Engineer: The target is the NIF3/CutA domain of Bacillus subtilis YqfO: MVQISFYVPEIDLEIVKNAMFDAGAGRYNNYEQCAWQTIGMGQFKPIGDAHPTIGLLDKLEVIKEYKVEMICTDDHLPRALEAMKFAHPYEEIAYTVIKMENQ

The starting antibody Fv is: VH: EVQLVESGGGVVQPGRSLRLSCAASGFTFSDYYMHWVRQAPGKGPEWVAVISGTFGLTHSADSVKGRFTISRDNSFNTLYLQMNSLGPEDTAVYYCARESDLAASPRSKAVLEFWGQGTLVTVSS VL: QSVLTQPPSVSGAPGQRVTISCTGSSSKFTAGNAVHWYQQLPGRAPKLLIFDNNHRLSGVPDRFSGSKSGTSASLAITGLQTEDEAYYYCQSRLSSSPSLVFGGGTKVTVL

Backbone model:
């Protein structure tokens, strides 16, 4: 069992969550579509050889986005991650996968 | 060298079906998203469908949804488009295209760097 | 109705500068959606020129340049040459779906 966390713009929030649910993430016993989300401010500064689509080299960018968390079995994890990447607007997605103890 | 070769086009009557194939070589096929894009005579390209690499997740344009199905066989490096209930509006050159891994920015997604030569589908009585 | 609107044609004399606009008209096309540009010669498949608004593909002459401001993108060709006579298309991925969209195309004519 793992926890998946990722960041996504508001306009894409529901389509990415639903793609991952359809791939088997967010299931626990008799419940499905289980997730937690919060709105926040993400930030980054493009540096070096970066070629930003938005923002300027060496300038801090701050954007409004959601953090989403959901659990996933190890069996569904590869498909859930592909579903996230398929539906997500970004090529490089900020996400983490954390192993849960004694699932 | 990346190569994409479409086949299966031809002349068909309205209401009939066709299956297009795209043979891929020169890259690890299962690592890349693949697309079908069509171009009617005298018009610009119209995106048709996309399929993801490993698990074959798909999405299709509203104009073909329910009639066309994109699929792939990663063991034979082949992309398919099953086209059902064809009408005159489906007459076009059909291209297969590989989504690029050109990553200049986190937001640089769905760049179609490599295209096949196309296969012509004509729907007429 | 196209989500991305391009002028049907532009023209210029050899050596001149021409620009091709690509303007989004949908809430699914925002400032954050990158624009890519393709050249199509008669009887050929489209060929990628510019990706991510302003990055030239390797081998594309530097007289081709791209830019984007808000929901409006532009392809510029400086030092126009006769071989630049072709159709040019913008393309993007929409927000809220993995759908792609192309502009209607612009024919560049070299006078």

How does it sit?

Analyst: All structures and binding changes here come from computed predictions for each variant, not measurements. Numbering is sequential along each chain; antibody residues carry HC (heavy chain) or LC (light chain), and unprefixed residues are the target's.

Phe86, on a target helix, is surrounded by HC Tyr33, HC Val50, HC Ser52, HC Leu57, HC His59 and LC Pro98. CDR-H2 hydrogen-bonds to nearby Glu82, CDR-H3 reaches the loops bearing Thr53 and Tyr90, and CDR-L3 meets Ile11 and Asp12.

Engineer: Does the first trial, HC G53K + HC A103R, sacrifice binding strength?

Analyst: No, predicted strength improves. HC Ala103 has no stable partner, whereas arginine rests against Glu91, plausibly suiting its negative charge. HC position 53 only grazes Glu82 either way, though neither change is tested alone. Both enter the template, the best design so far.

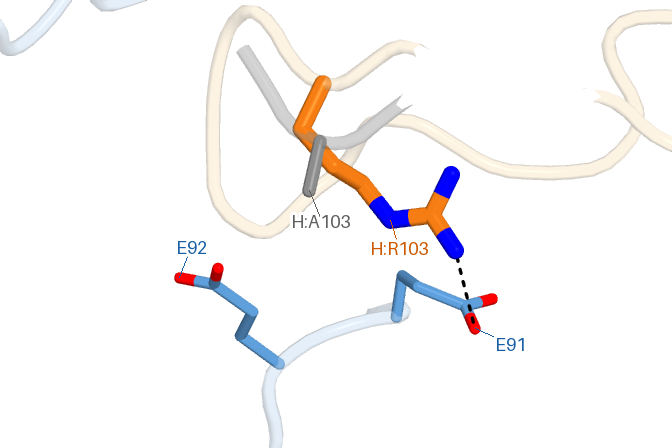
HC A103R beside Glu91 and Glu92, with the old side chain gray, the new one orange and target residues blue. Each close-up shows one of several predicted models, with close polar atoms joined by dashes; the text goes by what most predictions agree on, which may be fewer bonds.

Engineer: What is the net effect of HC D101P + HC A110G?

Analyst: A predicted gain, and both are carried forward. The proline brushes Glu91, while HC position 110 stays out of contact. HC Lys109 gains packing against Tyr90 and Glu91 as CDR-H3 gives up some contacts along His51 to Thr53. Reshaping the loop, or removing an acid near Glu91, may help.

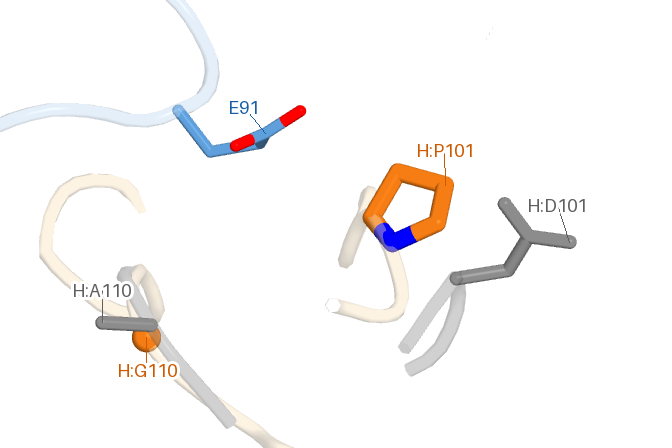
HC D101P + HC A110G, shown with Glu91.

Engineer: Does HC R107Y + LC S96G retain less affinity than the template?

Analyst: No, it is predicted to retain about the same. Tyrosine trades the arginine's hydrogen bond to Tyr90 for added packing against Ile54. Glycine loses the serine's contact with Ile11 but keeps the backbone bond to Asp12. Gains and losses may cancel, and the template stays.

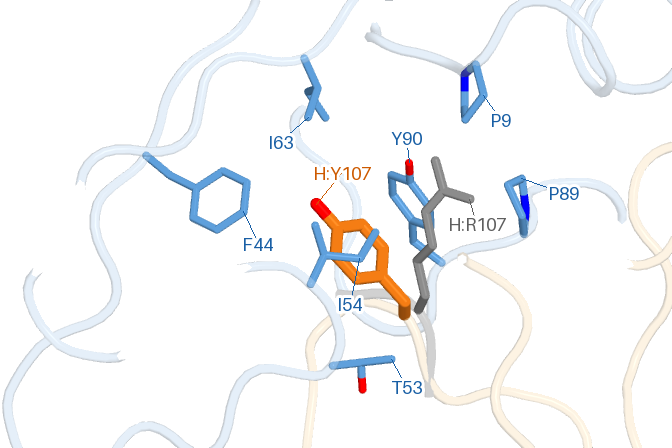
HC R107Y among target residues including Ile54, Pro89 and Tyr90.

Engineer: What would you expect from HC S52T + HC T54S?

Analyst: Expect weaker binding, likely. Both positions still hydrogen-bond to Glu82, and HC Thr52 still touches Phe86, so the contacts don't explain the loss. Threonine's extra methyl may fit poorly there.

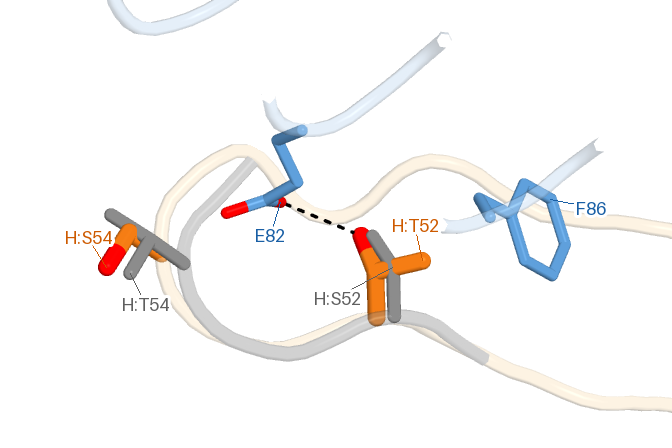
HC S52T + HC T54S beside Glu82 and Phe86.

Engineer: Evaluate the effect of HC S52D + HC L57Q on affinity.

Analyst: Modelled affinity decreases. Aspartate replaces the serine's hydrogen bond to Glu82 with a neighbouring negative charge, probably repelling it. Glutamine keeps the leucine's contacts with Ala83 and Phe86 but loses Glu82, and brings a polar group to a hydrophobic patch.

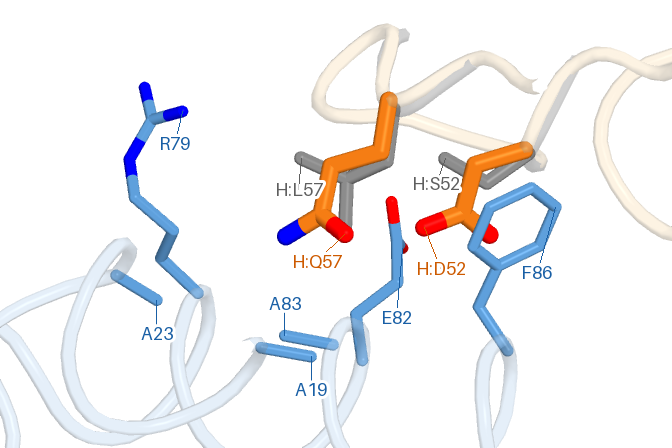
HC S52D + HC L57Q with target residues including Glu82, Ala83 and Phe86.

Engineer: Does HC K53W + HC L57Y cost binding strength?

Analyst: Yes, predicted strength falls. Tryptophan adds packing against Glu82 and Lys85, and tyrosine keeps the leucine's contacts while bonding to the Arg79 backbone. However, HC Pro106 loses its backbone bond with Glu91. The larger rings may shift how the antibody sits.

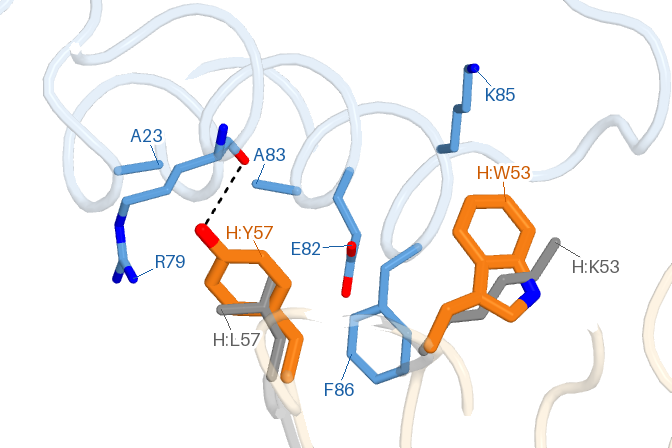
HC K53W + HC L57Y with target residues including Arg79, Glu82 and Lys85.

Engineer: What is the net effect of HC F55E + LC N53T?

Analyst: A net loss in computed binding. Glutamate lies against Pro78, Arg79 and Glu82, as phenylalanine does, and adds a backbone bond to Arg79. An aromatic ring probably covers that surface better than an acid. LC position 53 has no lasting contact either way.

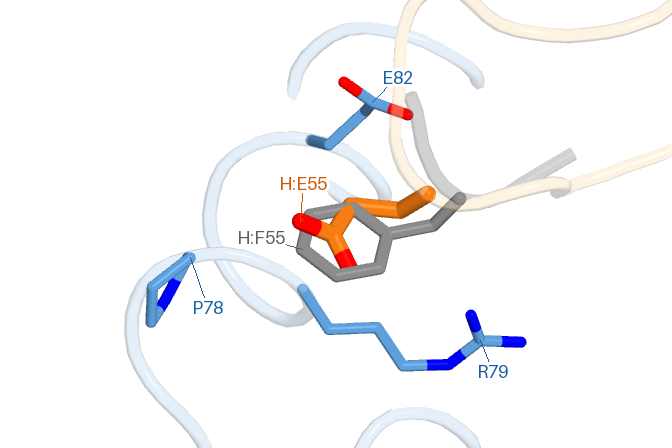
HC F55E beside Pro78, Arg79 and Glu82.

Engineer: Does HC P106Y + LC P98L retain less affinity than the template?

Analyst: No, it is predicted to hold more, and both changes join the template. HC Tyr106 keeps the contact with Tyr90, reaches Phe44, and makes its backbone bond to Thr53 instead of Glu91. LC Leu98 extends the proline's Phe86 contact to Ile15 and Ala87. Both plausibly bury more hydrophobic surface, but their contributions can't be separated.

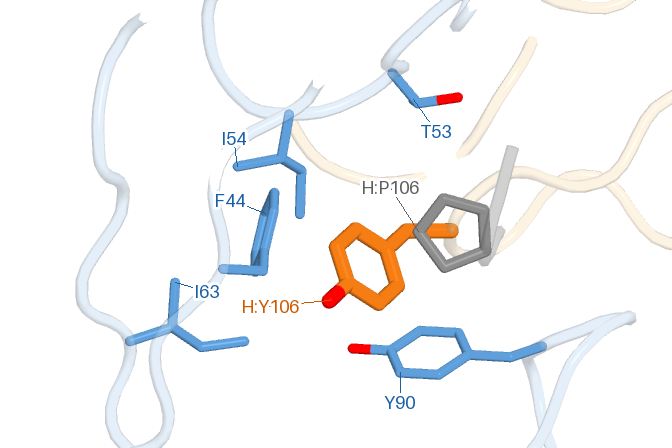
HC P106Y among Phe44, Thr53, Ile54, Ile63 and Tyr90.

Engineer: What would you expect from HC L57P + LC S97T?

Analyst: Expect binding to weaken. Proline keeps Phe86 but lacks leucine's reach to Glu82 and Ala83, a likely cost. LC position 97 only skims Ile15 either way, although neighbouring LC Ser96 loses its bond to the Ile11 backbone.

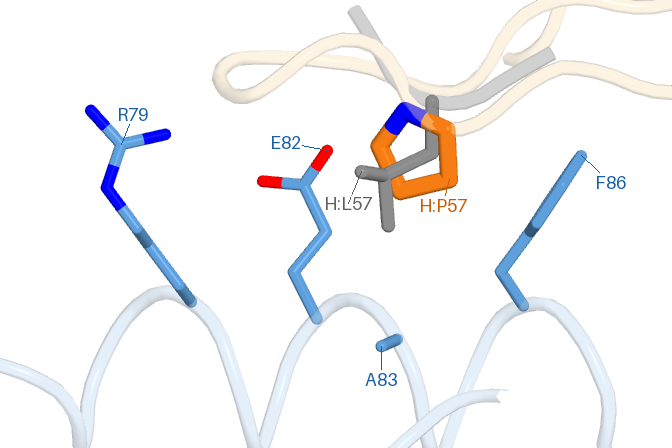
HC L57P beside Arg79, Glu82, Ala83 and Phe86.

Engineer: Evaluate the effect of LC G32E + LC H55Y.

Analyst: No discernible effect on predicted affinity, so the template stays. Glutamate rests against Ile54, where glycine merely brushes Thr53. Tyrosine keeps the histidine's packing with His51 but drops the hydrogen bond, perhaps offsetting that gain.

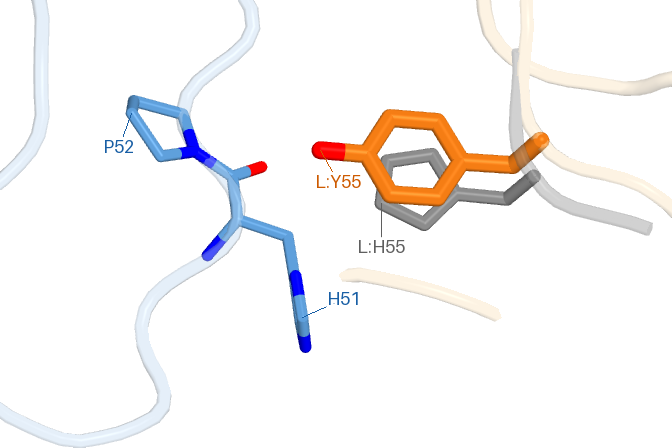
LC H55Y beside His51 and Pro52.

Engineer: Does HC F55E + HC R103Y sacrifice binding strength?

Analyst: Yes, a great deal in the prediction. Glutamate again keeps the phenylalanine's partners, now with its charge close to Glu82. Tyrosine settles against His51, replacing an arginine that only grazes His51 and Glu91 in this template. Adding an acid while removing a base probably suits this acidic surface badly.

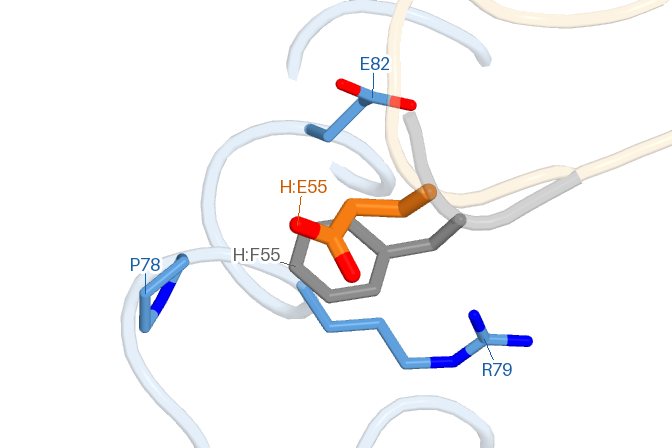
HC F55E with Pro78, Arg79 and Glu82.

Engineer: What is the net effect of HC F55W + HC G56Y?

Analyst: A predicted loss. Tryptophan makes the same contacts as phenylalanine, and tyrosine, like glycine, hardly meets Glu82. Further off, HC Ser105 loses its bond to Thr53 and HC Tyr106 leaves Phe44. Added bulk or the loss of a flexible glycine may disturb the fit.

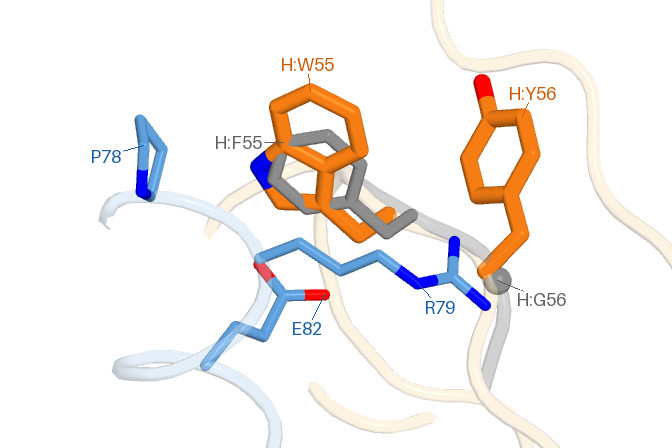
HC F55W + HC G56Y beside Pro78, Arg79 and Glu82.

Engineer: Does HC Y33G + LC S27Y retain less affinity?

Analyst: Yes, it is modelled to retain less. Glycine removes a ring from the wall around Phe86, and HC Lys109 loses its bond to that residue's backbone. LC position 27 stays at the fringe of Ile11, so the missing ring is the likelier cause.

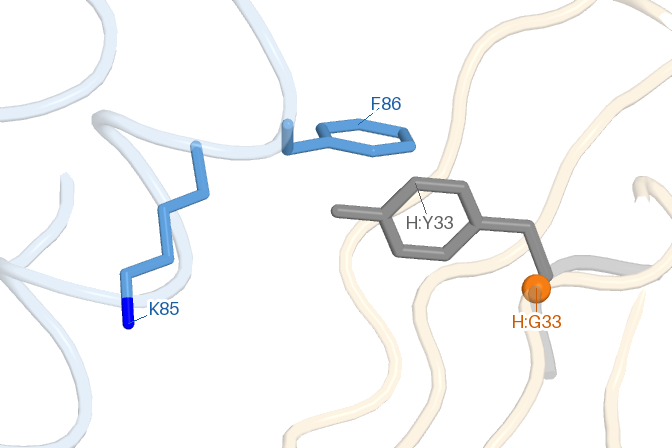
HC Y33G beside Lys85 and Phe86.

Engineer: What would you expect from HC S108F + LC S96T?

Analyst: Expect much weaker binding. Phenylalanine reaches Thr53 from a position that had little contact, but neighbouring HC Arg107 loses its salt bridge with Asp12. Threonine gives up LC Ser96's hydrogen bonds to Ile11 and Asp12 and its packing against Ile11. The hold on that helix appears to loosen.

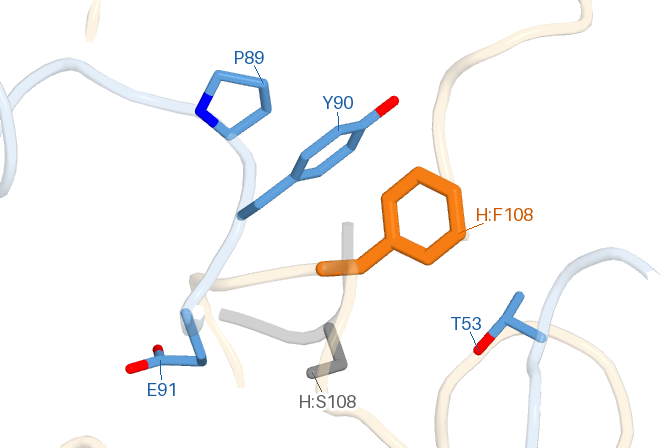
HC S108F among Thr53, Pro89, Tyr90 and Glu91.

Engineer: Evaluate the effect of HC F55K + LC S97N.

Analyst: Predicted affinity decreases sharply. Lysine keeps the phenylalanine's partners, and asparagine, like serine, scarcely meets Ile15. Elsewhere some contacts form while others go, including HC Ser105's bond to Thr53. That doesn't explain the size of the drop, though losing the ring may contribute.

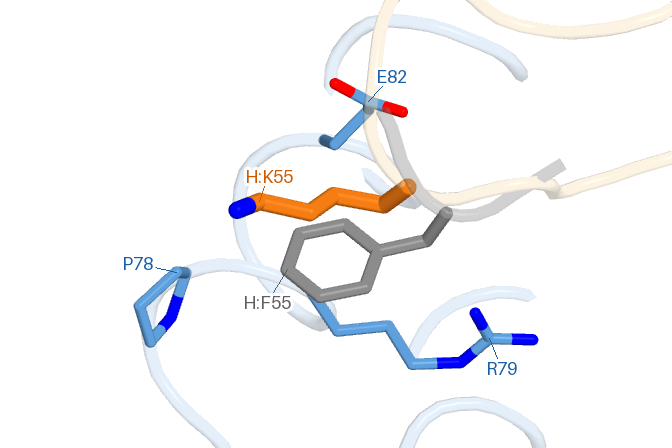
HC F55K beside Pro78, Arg79 and Glu82.

Engineer: Does HC Y33F + LC S95G sacrifice binding strength?

Analyst: Yes, computed strength drops. Phenylalanine preserves the Phe86 contact and adds Lys85, but glycine loses Ile11. LC Arg93's bond to Phe86 and LC Ser96's bond to Asp12 also disappear, suggesting a less settled CDR-L3.

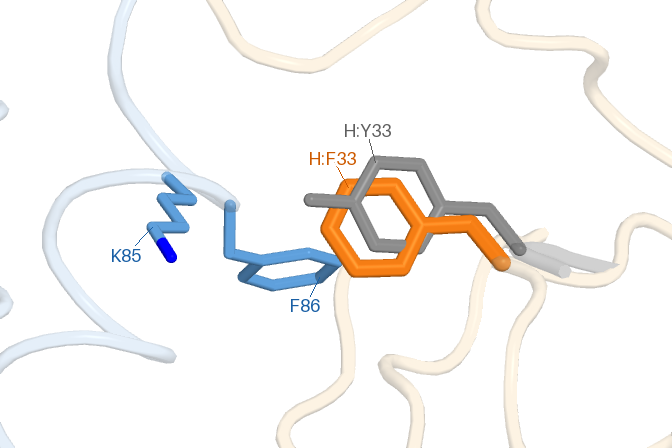
HC Y33F beside Lys85 and Phe86.

Engineer: Which design comes out best overall?

Analyst: The one with HC G53K + HC D101P + HC A103R + HC P106Y + HC A110G + LC P98L. It is predicted to bind far better than the start, with a confidently modelled interface: VH: EVQLVESGGGVVQPGRSLRLSCAASGFTFSDYYMHWVRQAPGKGPEWVAVISKTFGLTHSADSVKGRFTISRDNSFNTLYLQMNSLGPEDTAVYYCARESPLRASYRSKGVLEFWGQGTLVTVSS VL: QSVLTQPPSVSGAPGQRVTISCTGSSSKFTAGNAVHWYQQLPGRAPKLLIFDNNHRLSGVPDRFSGSKSGTSASLAITGLQTEDEAYYYCQSRLSSSLSLVFGGGTKVTVL

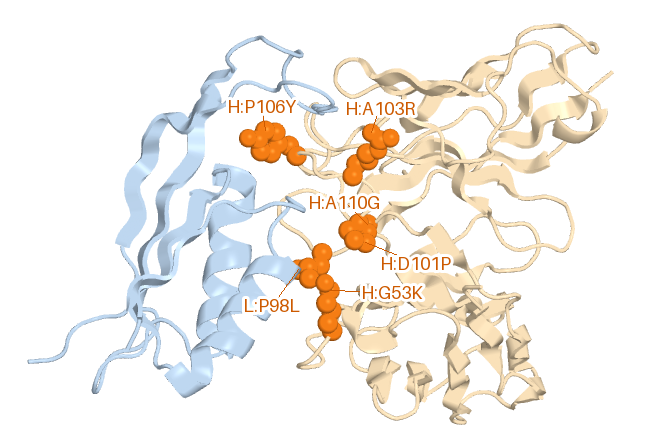
The final complex, with the target pale blue, the antibody pale orange and side chains that differ from the start as orange spheres.

Engineer: What does this target want from a binder?

Analyst: The predictions favor enclosing Phe86 with a ring at HC position 33 and aliphatic side chains such as HC Val50, HC Leu57 and LC Leu98. Along that helix, they favor small, neutral HC Ser52 bonding to Glu82 and HC Phe55 covering Pro78 and Arg79. The best model also sets aromatic HC Tyr106 against Phe44 and Tyr90, holds Asp12 with HC Arg107 and LC Ser96, and bonds to the backbone around Phe86 through HC Lys109 and LC Arg93.

They disfavor acids near Glu82, either charge at HC position 55, bulkier rings in CDR-H2, and loosening CDR-L3's hold on Ile11 and Asp12. Since every trial pairs two changes, these preferences for single positions remain inferences.